A glutamate, exposed on a helix among isoleucines and a leucine, marks this site on a MADF domain-containing protein from Aphidinae aphids. The binder is a nanobody, numbered sequentially along its chain rather than by an antibody scheme. Every structure and effect described here is computed, not measured.

Target sequence: MASKLVFSPSEDEILIQEVQANSILYDLADANYKNIIMKDSIWTEISLKIGKSVDDTKKRWKNIRDSYSKNKRKPGTGSAATKKKWNFAPHLGFLDRVEYE

Starting nanobody: EVQLVESGGGLVQPGGSLRLSCAASGVTSDINIMGWFRQAPGKGREFVATHLRGPNLGRTNYADSVKGRFTISRDNAGNSVYLQMNSLRAEDTAVYYCLFIEFSLGGGGRLSYYWGQGTQVTVSS

Backbone model:
Amino acid sequence: MASKLVFSPSEDEILIQEVQANSILYDLADANYKNIIMKDSIWTEISLKIGKSVDDTKKRWKNIRDSYSKNKRKPGTGSAATKKKWNFAPHLGFLDRVEYE
Amino acid sequence: EVQLVESGGGLVQPGGSLRLSCAASGVTSDINIMGWFRQAPGKGREFVATHLRGPNLGRTNYADSVKGRFTISRDNAGNSVYLQMNSLRAEDTAVYYCLFIEFSLGGGGRLSYYWGQGTQVTVSS
């Protein structure tokens, strides 16, 4: 049975830090954003550091990014936004300065 | 076929230095990763450092436990990788394995992984 994507808190932290350090992976204005081989080589380097497959690493980042975007777009639901602070929000501010996918 | 030859391991006292070397032959791509993993007795393989090479691209990455003490580098041809290990500690004792990753033509994330046979590093009084 294939398990769900499982990243520990420390693995997620490494992933976020590595993506932040590599604008090619998220910033649509990066000159090399469309260079698939360059992006894949950097994803491979990150996956080695984390100890996960490249596909799982990319998938986890997509999940983190999408959750961040979703949580930012809950304006006006004040009571719903109060108690369950999403763990990664303080670390994802670099996405606010760029147009990202 | 890529082949890897590792050297430079040995016995050293705490605080000492060693330099590991790994030479790759049969390399055909301009974009590749060379690096080092290590395995201590009773433990799994642990990431140490990588050097990513490509056109206008040279990047290094390190495990937090070795930052500031270890330096990865390559020769001008890019087919040999080195790990300068300074300020060695007992916990650095392990078999160090060279890793080479080559990217397939046409992209798409297809990778070929090659491992060396390992070289022993022992840090002991």

At the start, the binder's CDR2 meets that glutamate, target E45, while framework and CDR3 side chains gather around target L48. Each design is compared with the incumbent, the best design so far.

Binder F103, in CDR3, rests against target S41 and T44. Does F103->Q hurt predicted binding?

Result: Yes, it hurts, and the starting design remains the incumbent. The model cannot place this variant with confidence, so its contacts are unknown. A polar amide is probably a poor substitute for a hydrophobic ring lying against the helix.

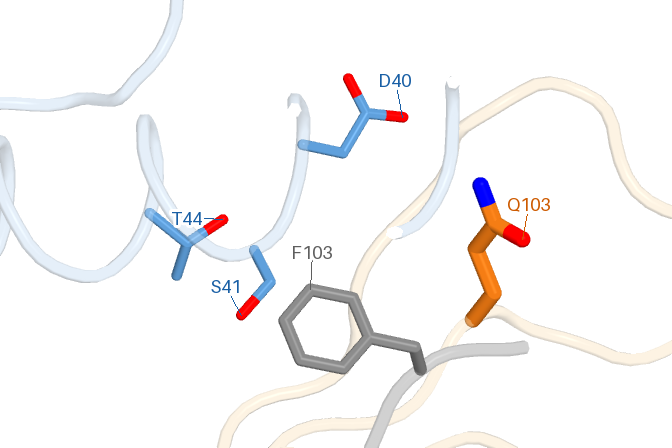
F103->Q beside target D40, S41 and T44, with the old side chain in gray, the new one in orange and target residues in blue. Throughout, dashed lines are the polar contacts of just the one model drawn; the text counts only contacts that most of the models share.

Binder R59, in CDR2, forms a salt bridge with target E45 and a hydrogen bond to target N22. If the binder carried R59->S, would its predicted binding get stronger?

Result: No, it would weaken, so the incumbent stays. No reliable pose emerges. Serine is short and uncharged, and losing the salt bridge is a likely cause.

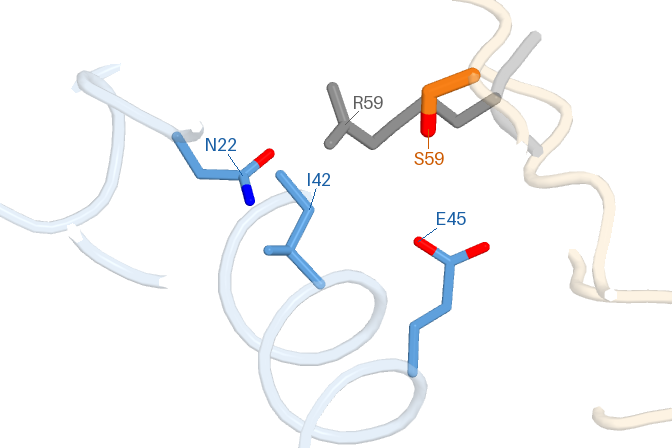
R59->S with target N22, I42 and E45.

Binder I101, in CDR3, packs against target T44 and L48. Does the I101->V variant enhance modelled binding?

Result: Yes, it enhances binding and becomes the incumbent. Valine, one carbon smaller, only grazes those two residues, while binder N61 gains contact with target K49. Less bulk may let the surfaces settle together differently, though the contacts offer no clear explanation.

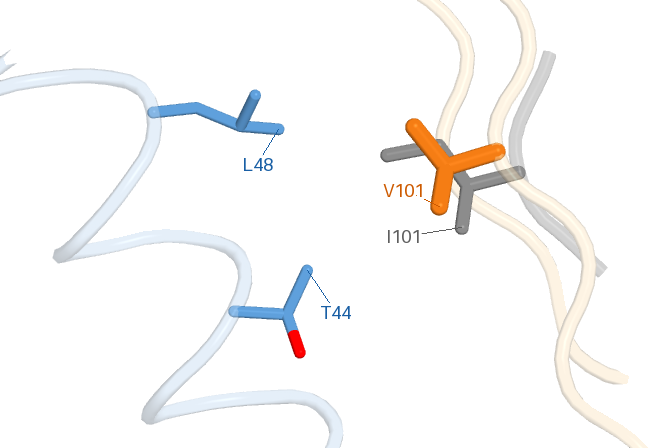
I101->V with target T44 and L48.

With V101 in place, binder R59 still engages target N22 and E45. Is predicted binding worse or better with R59->S in this background?

Result: Worse, and the incumbent keeps its arginine. This time there is a pose to inspect: S59 hydrogen bonds to target E45, as do binder T50 and N61, and T50 also packs against it. The salt bridge and the bond to N22 are gone. Neutral hydrogen bonds apparently cannot make up for a long, positively charged side chain.

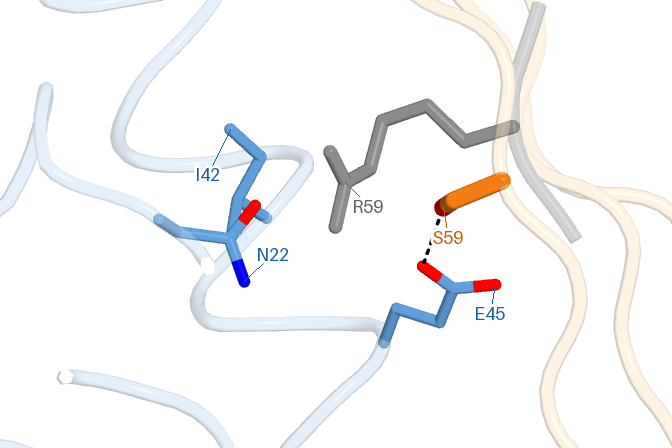
R59->S in the V101 background, with target N22, I42 and E45.

Binder G109, in CDR3, just brushes target D40. Does G109->R favour or disfavour binding in the model?

Result: It strongly disfavours binding and is dropped. Arginine might seem a natural partner for aspartate, yet the variant has no dependable pose. Its length and charge may be hard to accommodate beside target I36 and I37, but that is an inference.

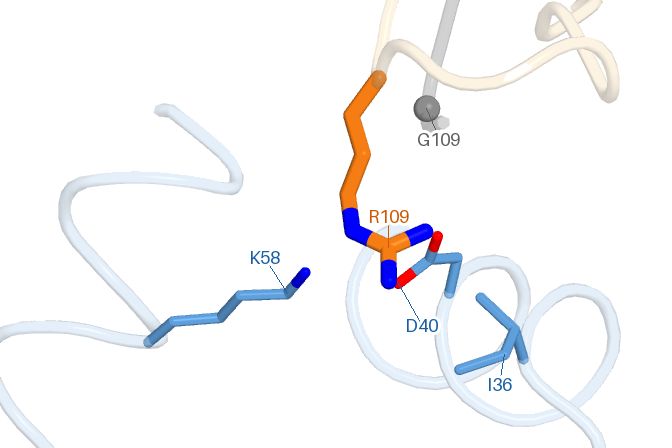
G109->R laid onto the earlier design's pose, with target I36, D40 and K58.

The neighbouring binder residue, G108, makes no lasting contact with the target. Does G108->Y hurt or help predicted binding?

Result: Neither, so the incumbent stands. The tyrosine lies against target I36, but binder N61 stops packing against target E45 and K49. The gain in one place may be offset by the loss in another.

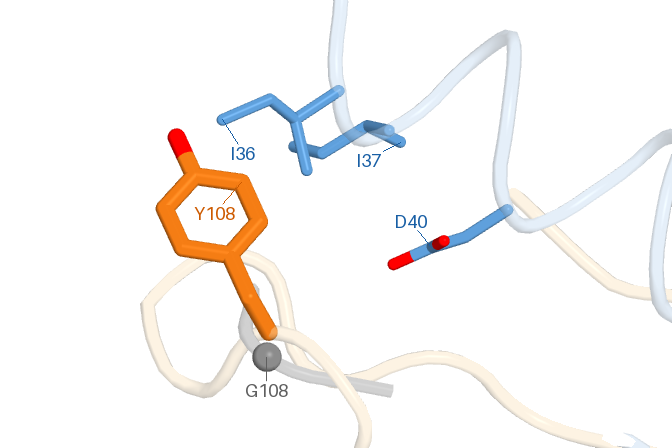
G108->Y with target I36, I37 and D40.

Binder F103 still sits on target S41 and T44. Does F103->M hurt computed binding?

Result: No, binding is essentially unchanged, and phenylalanine stays. Methionine packs against target I37 and D40 instead. Set beside the similarly sized glutamine, this suggests that the position needs hydrophobic bulk, which does not have to be aromatic.

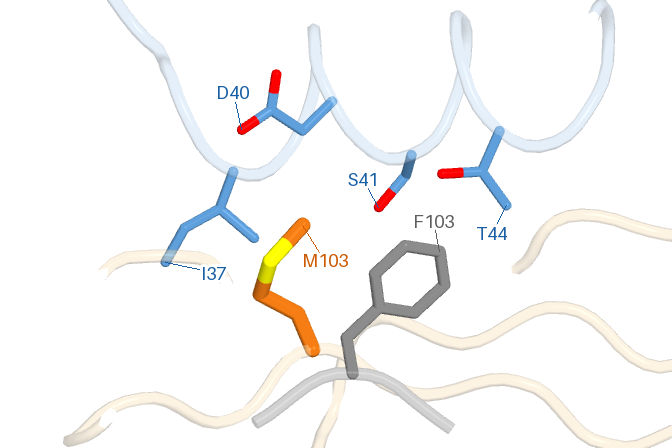
F103->M with target I37, D40, S41 and T44.

Binder D30, in CDR1, has no persistent partner on the target. If the binder carried D30->S, would its predicted binding get stronger?

Result: No, it would stay about the same, and the replacement is not kept. Serine finds no partner either, so this negative charge seems to matter little to the interface.

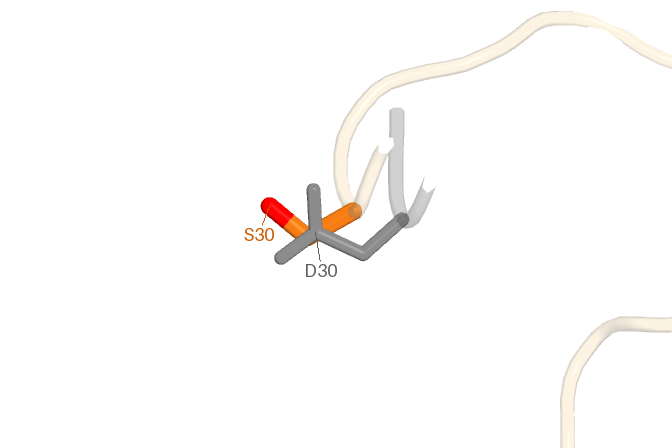
D30->S, with no target residue close enough to be drawn.

Binder R59 links CDR2 to target N22 and E45. Does the R59->G variant enhance modelled binding?

Result: No, it reduces binding sharply, leaving the incumbent in place. The complex cannot be modelled confidently. Glycine offers neither a charge nor serine's hydroxyl, and it may also loosen the backbone, which could explain the larger setback.

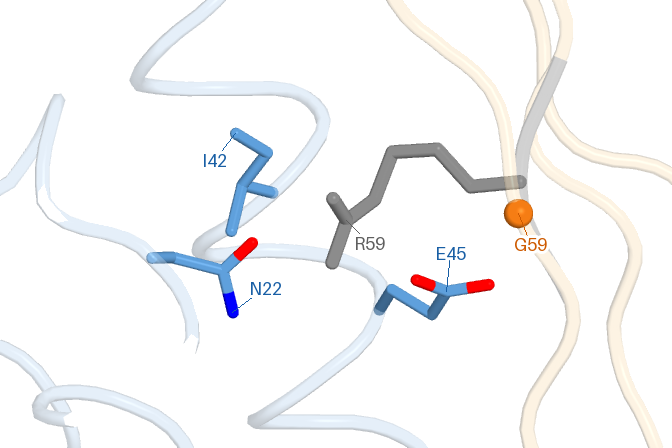
R59->G with target N22, I42 and E45.

Starting again from binder R59 and its bonds to target N22 and E45, is predicted binding worse or better with R59->K?

Result: Neither; it is about level, and arginine is retained. Lysine packs against target E45 and forms salt bridges with both E45 and E18, while binder T50 gains a hydrogen bond to E45. The bond to N22 disappears with no net cost. Together, the replacements here point to a long, positive side chain as the feature that matters.

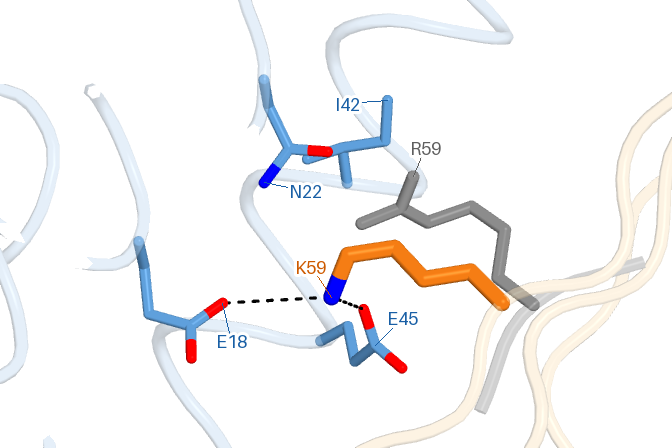
R59->K with target E18, N22, I42 and E45.

Binder I31, in CDR1, leans on target I37. Does I31->Y favour or disfavour binding in the model?

Result: It favours binding, and the new incumbent carries I31->Y + I101->V. Tyrosine keeps the contact with I37 and extends to target M38, and binder L52 now also packs against target E45. The broad ring probably covers more of this hydrophobic patch than isoleucine can.

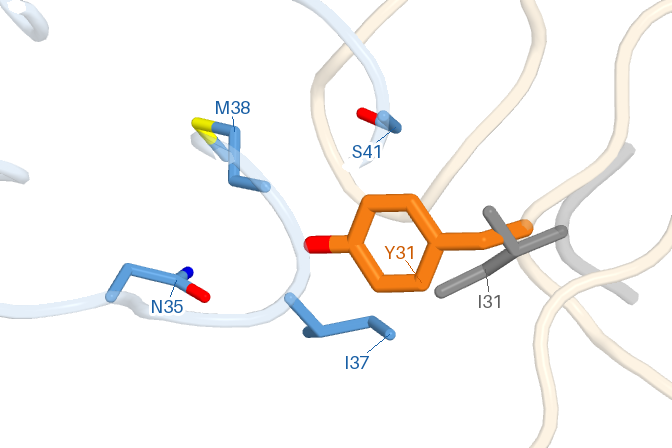
I31->Y with target N35, I37, M38 and S41.

Binder G109 has only its faint contact with target D40. Does G109->V hurt or help predicted binding?

Result: It helps, and V109 joins the incumbent. Valine nestles against target I36, I37 and D40. Elsewhere, binder L105 gains contact with target I36 and binder R59 with target I42, although binder N61 loses a hydrogen bond to target E18. A compact hydrophobic group seems to fill space that glycine leaves empty and that suits arginine poorly.

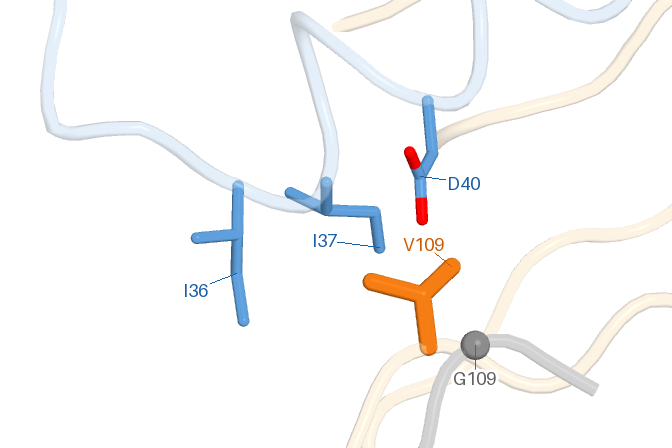
G109->V with target I36, I37 and D40.

Binder Y113, in CDR3, lightly touches target T44, L48 and V54. Does Y113->K hurt computed binding?

Result: No, binding is essentially unchanged, and the incumbent keeps tyrosine. Lysine grazes only L48, while binder Y31 picks up a hydrogen bond to target N35. The ring at 113 probably contributes little, given how marginal its contacts are.

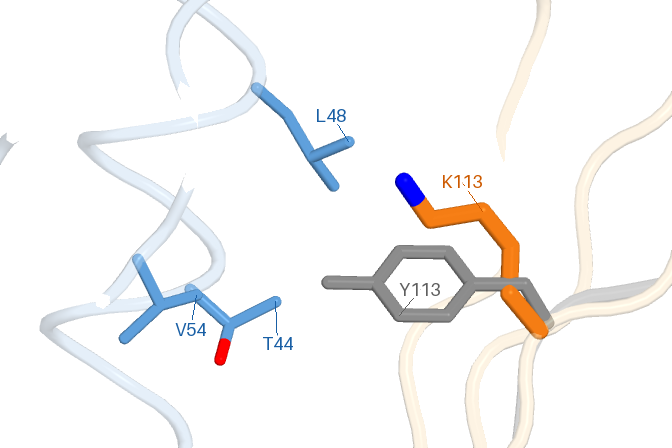
Y113->K with target T44, L48 and V54.

Binder S104, in CDR3, skims target I37. If the binder carried S104->I, would its predicted binding get stronger?

Result: No, it would stay about the same, so serine remains. Isoleucine also only skims I37, and binder L105 loses its packing against that residue. Added hydrophobicity seems to bring little when the side chain stays at the edge of the interface.

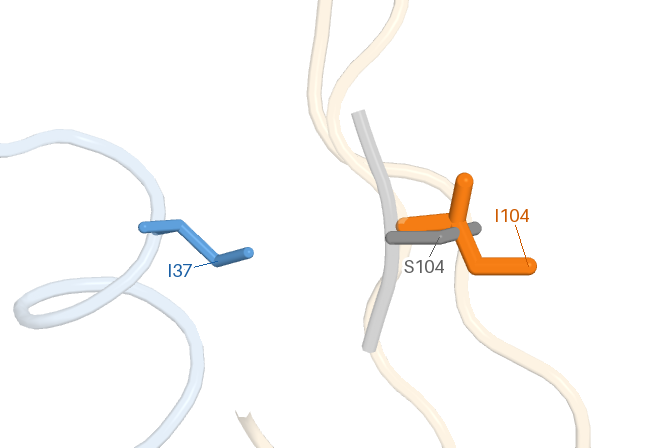
S104->I with target I37.

In the present incumbent, binder F103 covers target I37, S41 and T44. Does the F103->G variant enhance modelled binding?

Result: No, it reduces binding and is set aside. Glycine makes no steady contact, binder L105 comes away from target I36 and I37, and binder R59 stops packing against target I42. New contacts do not compensate: binder T50 hydrogen bonds to target E45, binder L57 meets target M38, and R59 forms a salt bridge with target E18. Hydrophobic bulk at 103 probably both covers the helix and supports the adjoining loop.

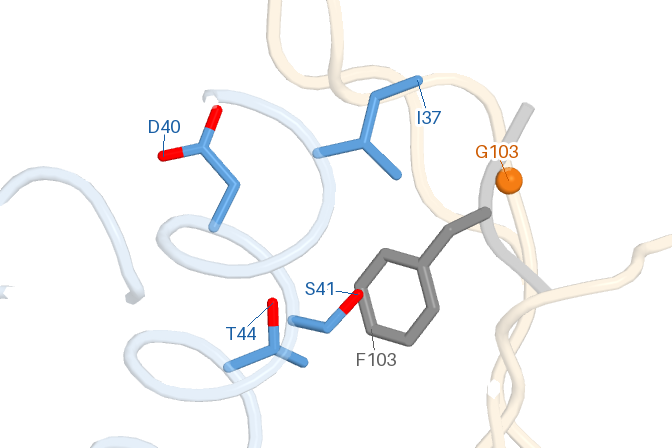
F103->G with target I37, D40, S41 and T44.

Binder S104 remains in glancing contact with target I37. Is predicted binding worse or better with S104->R?

Result: Neither; it is about the same, and the incumbent is unchanged. Arginine makes the same slight contact with I37. With small polar, hydrophobic and charged residues all faring alike, this side chain likely faces mostly solvent.

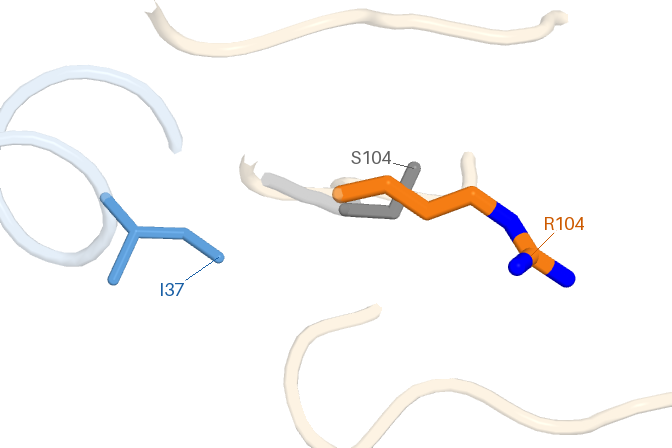
S104->R with target I37.

The best design overall carries I31->Y + I101->V + G109->V. It is predicted to bind far better than the starting nanobody, though confidence in its modelled interface is only moderate.

Final nanobody: EVQLVESGGGLVQPGGSLRLSCAASGVTSDYNIMGWFRQAPGKGREFVATHLRGPNLGRTNYADSVKGRFTISRDNAGNSVYLQMNSLRAEDTAVYYCLFVEFSLGGGVRLSYYWGQGTQVTVSS

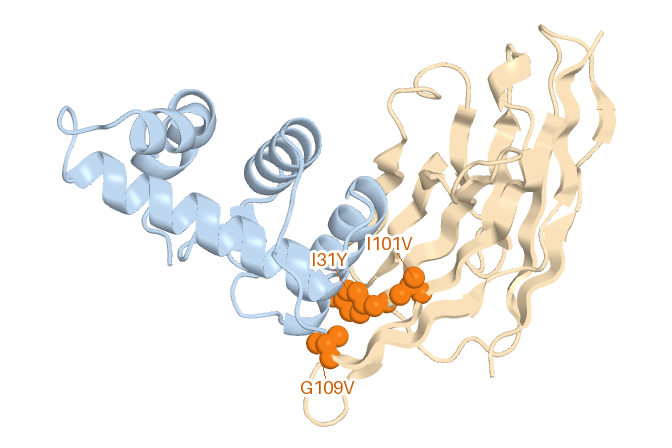
The whole final complex, with the target in pale blue, the binder in pale orange and side chains that differ from the start as orange spheres.

What does this target want from a binder? The predictions favour a long positive side chain at binder 59, arginine or lysine, to pair with target E45. They also favour hydrophobic cover for target I36, I37 and M38, supplied by tyrosine at binder 31 and a compact valine at 109, with L105 alongside. Binder 103 does best with a large hydrophobic residue, phenylalanine or methionine, while at 101 valine is preferred to isoleucine.

Binder I33, F37, F47 and L99 surround target L48, and binder L52, N61 and L111 add packing along the same helix, but no replacement tests their importance. Binder positions 30, 104, 108 and 113 tolerate the replacements tried without benefiting from them. The predictions argue against serine or glycine at 59, glutamine or glycine at 103, and arginine at 109, despite the nearby target aspartate.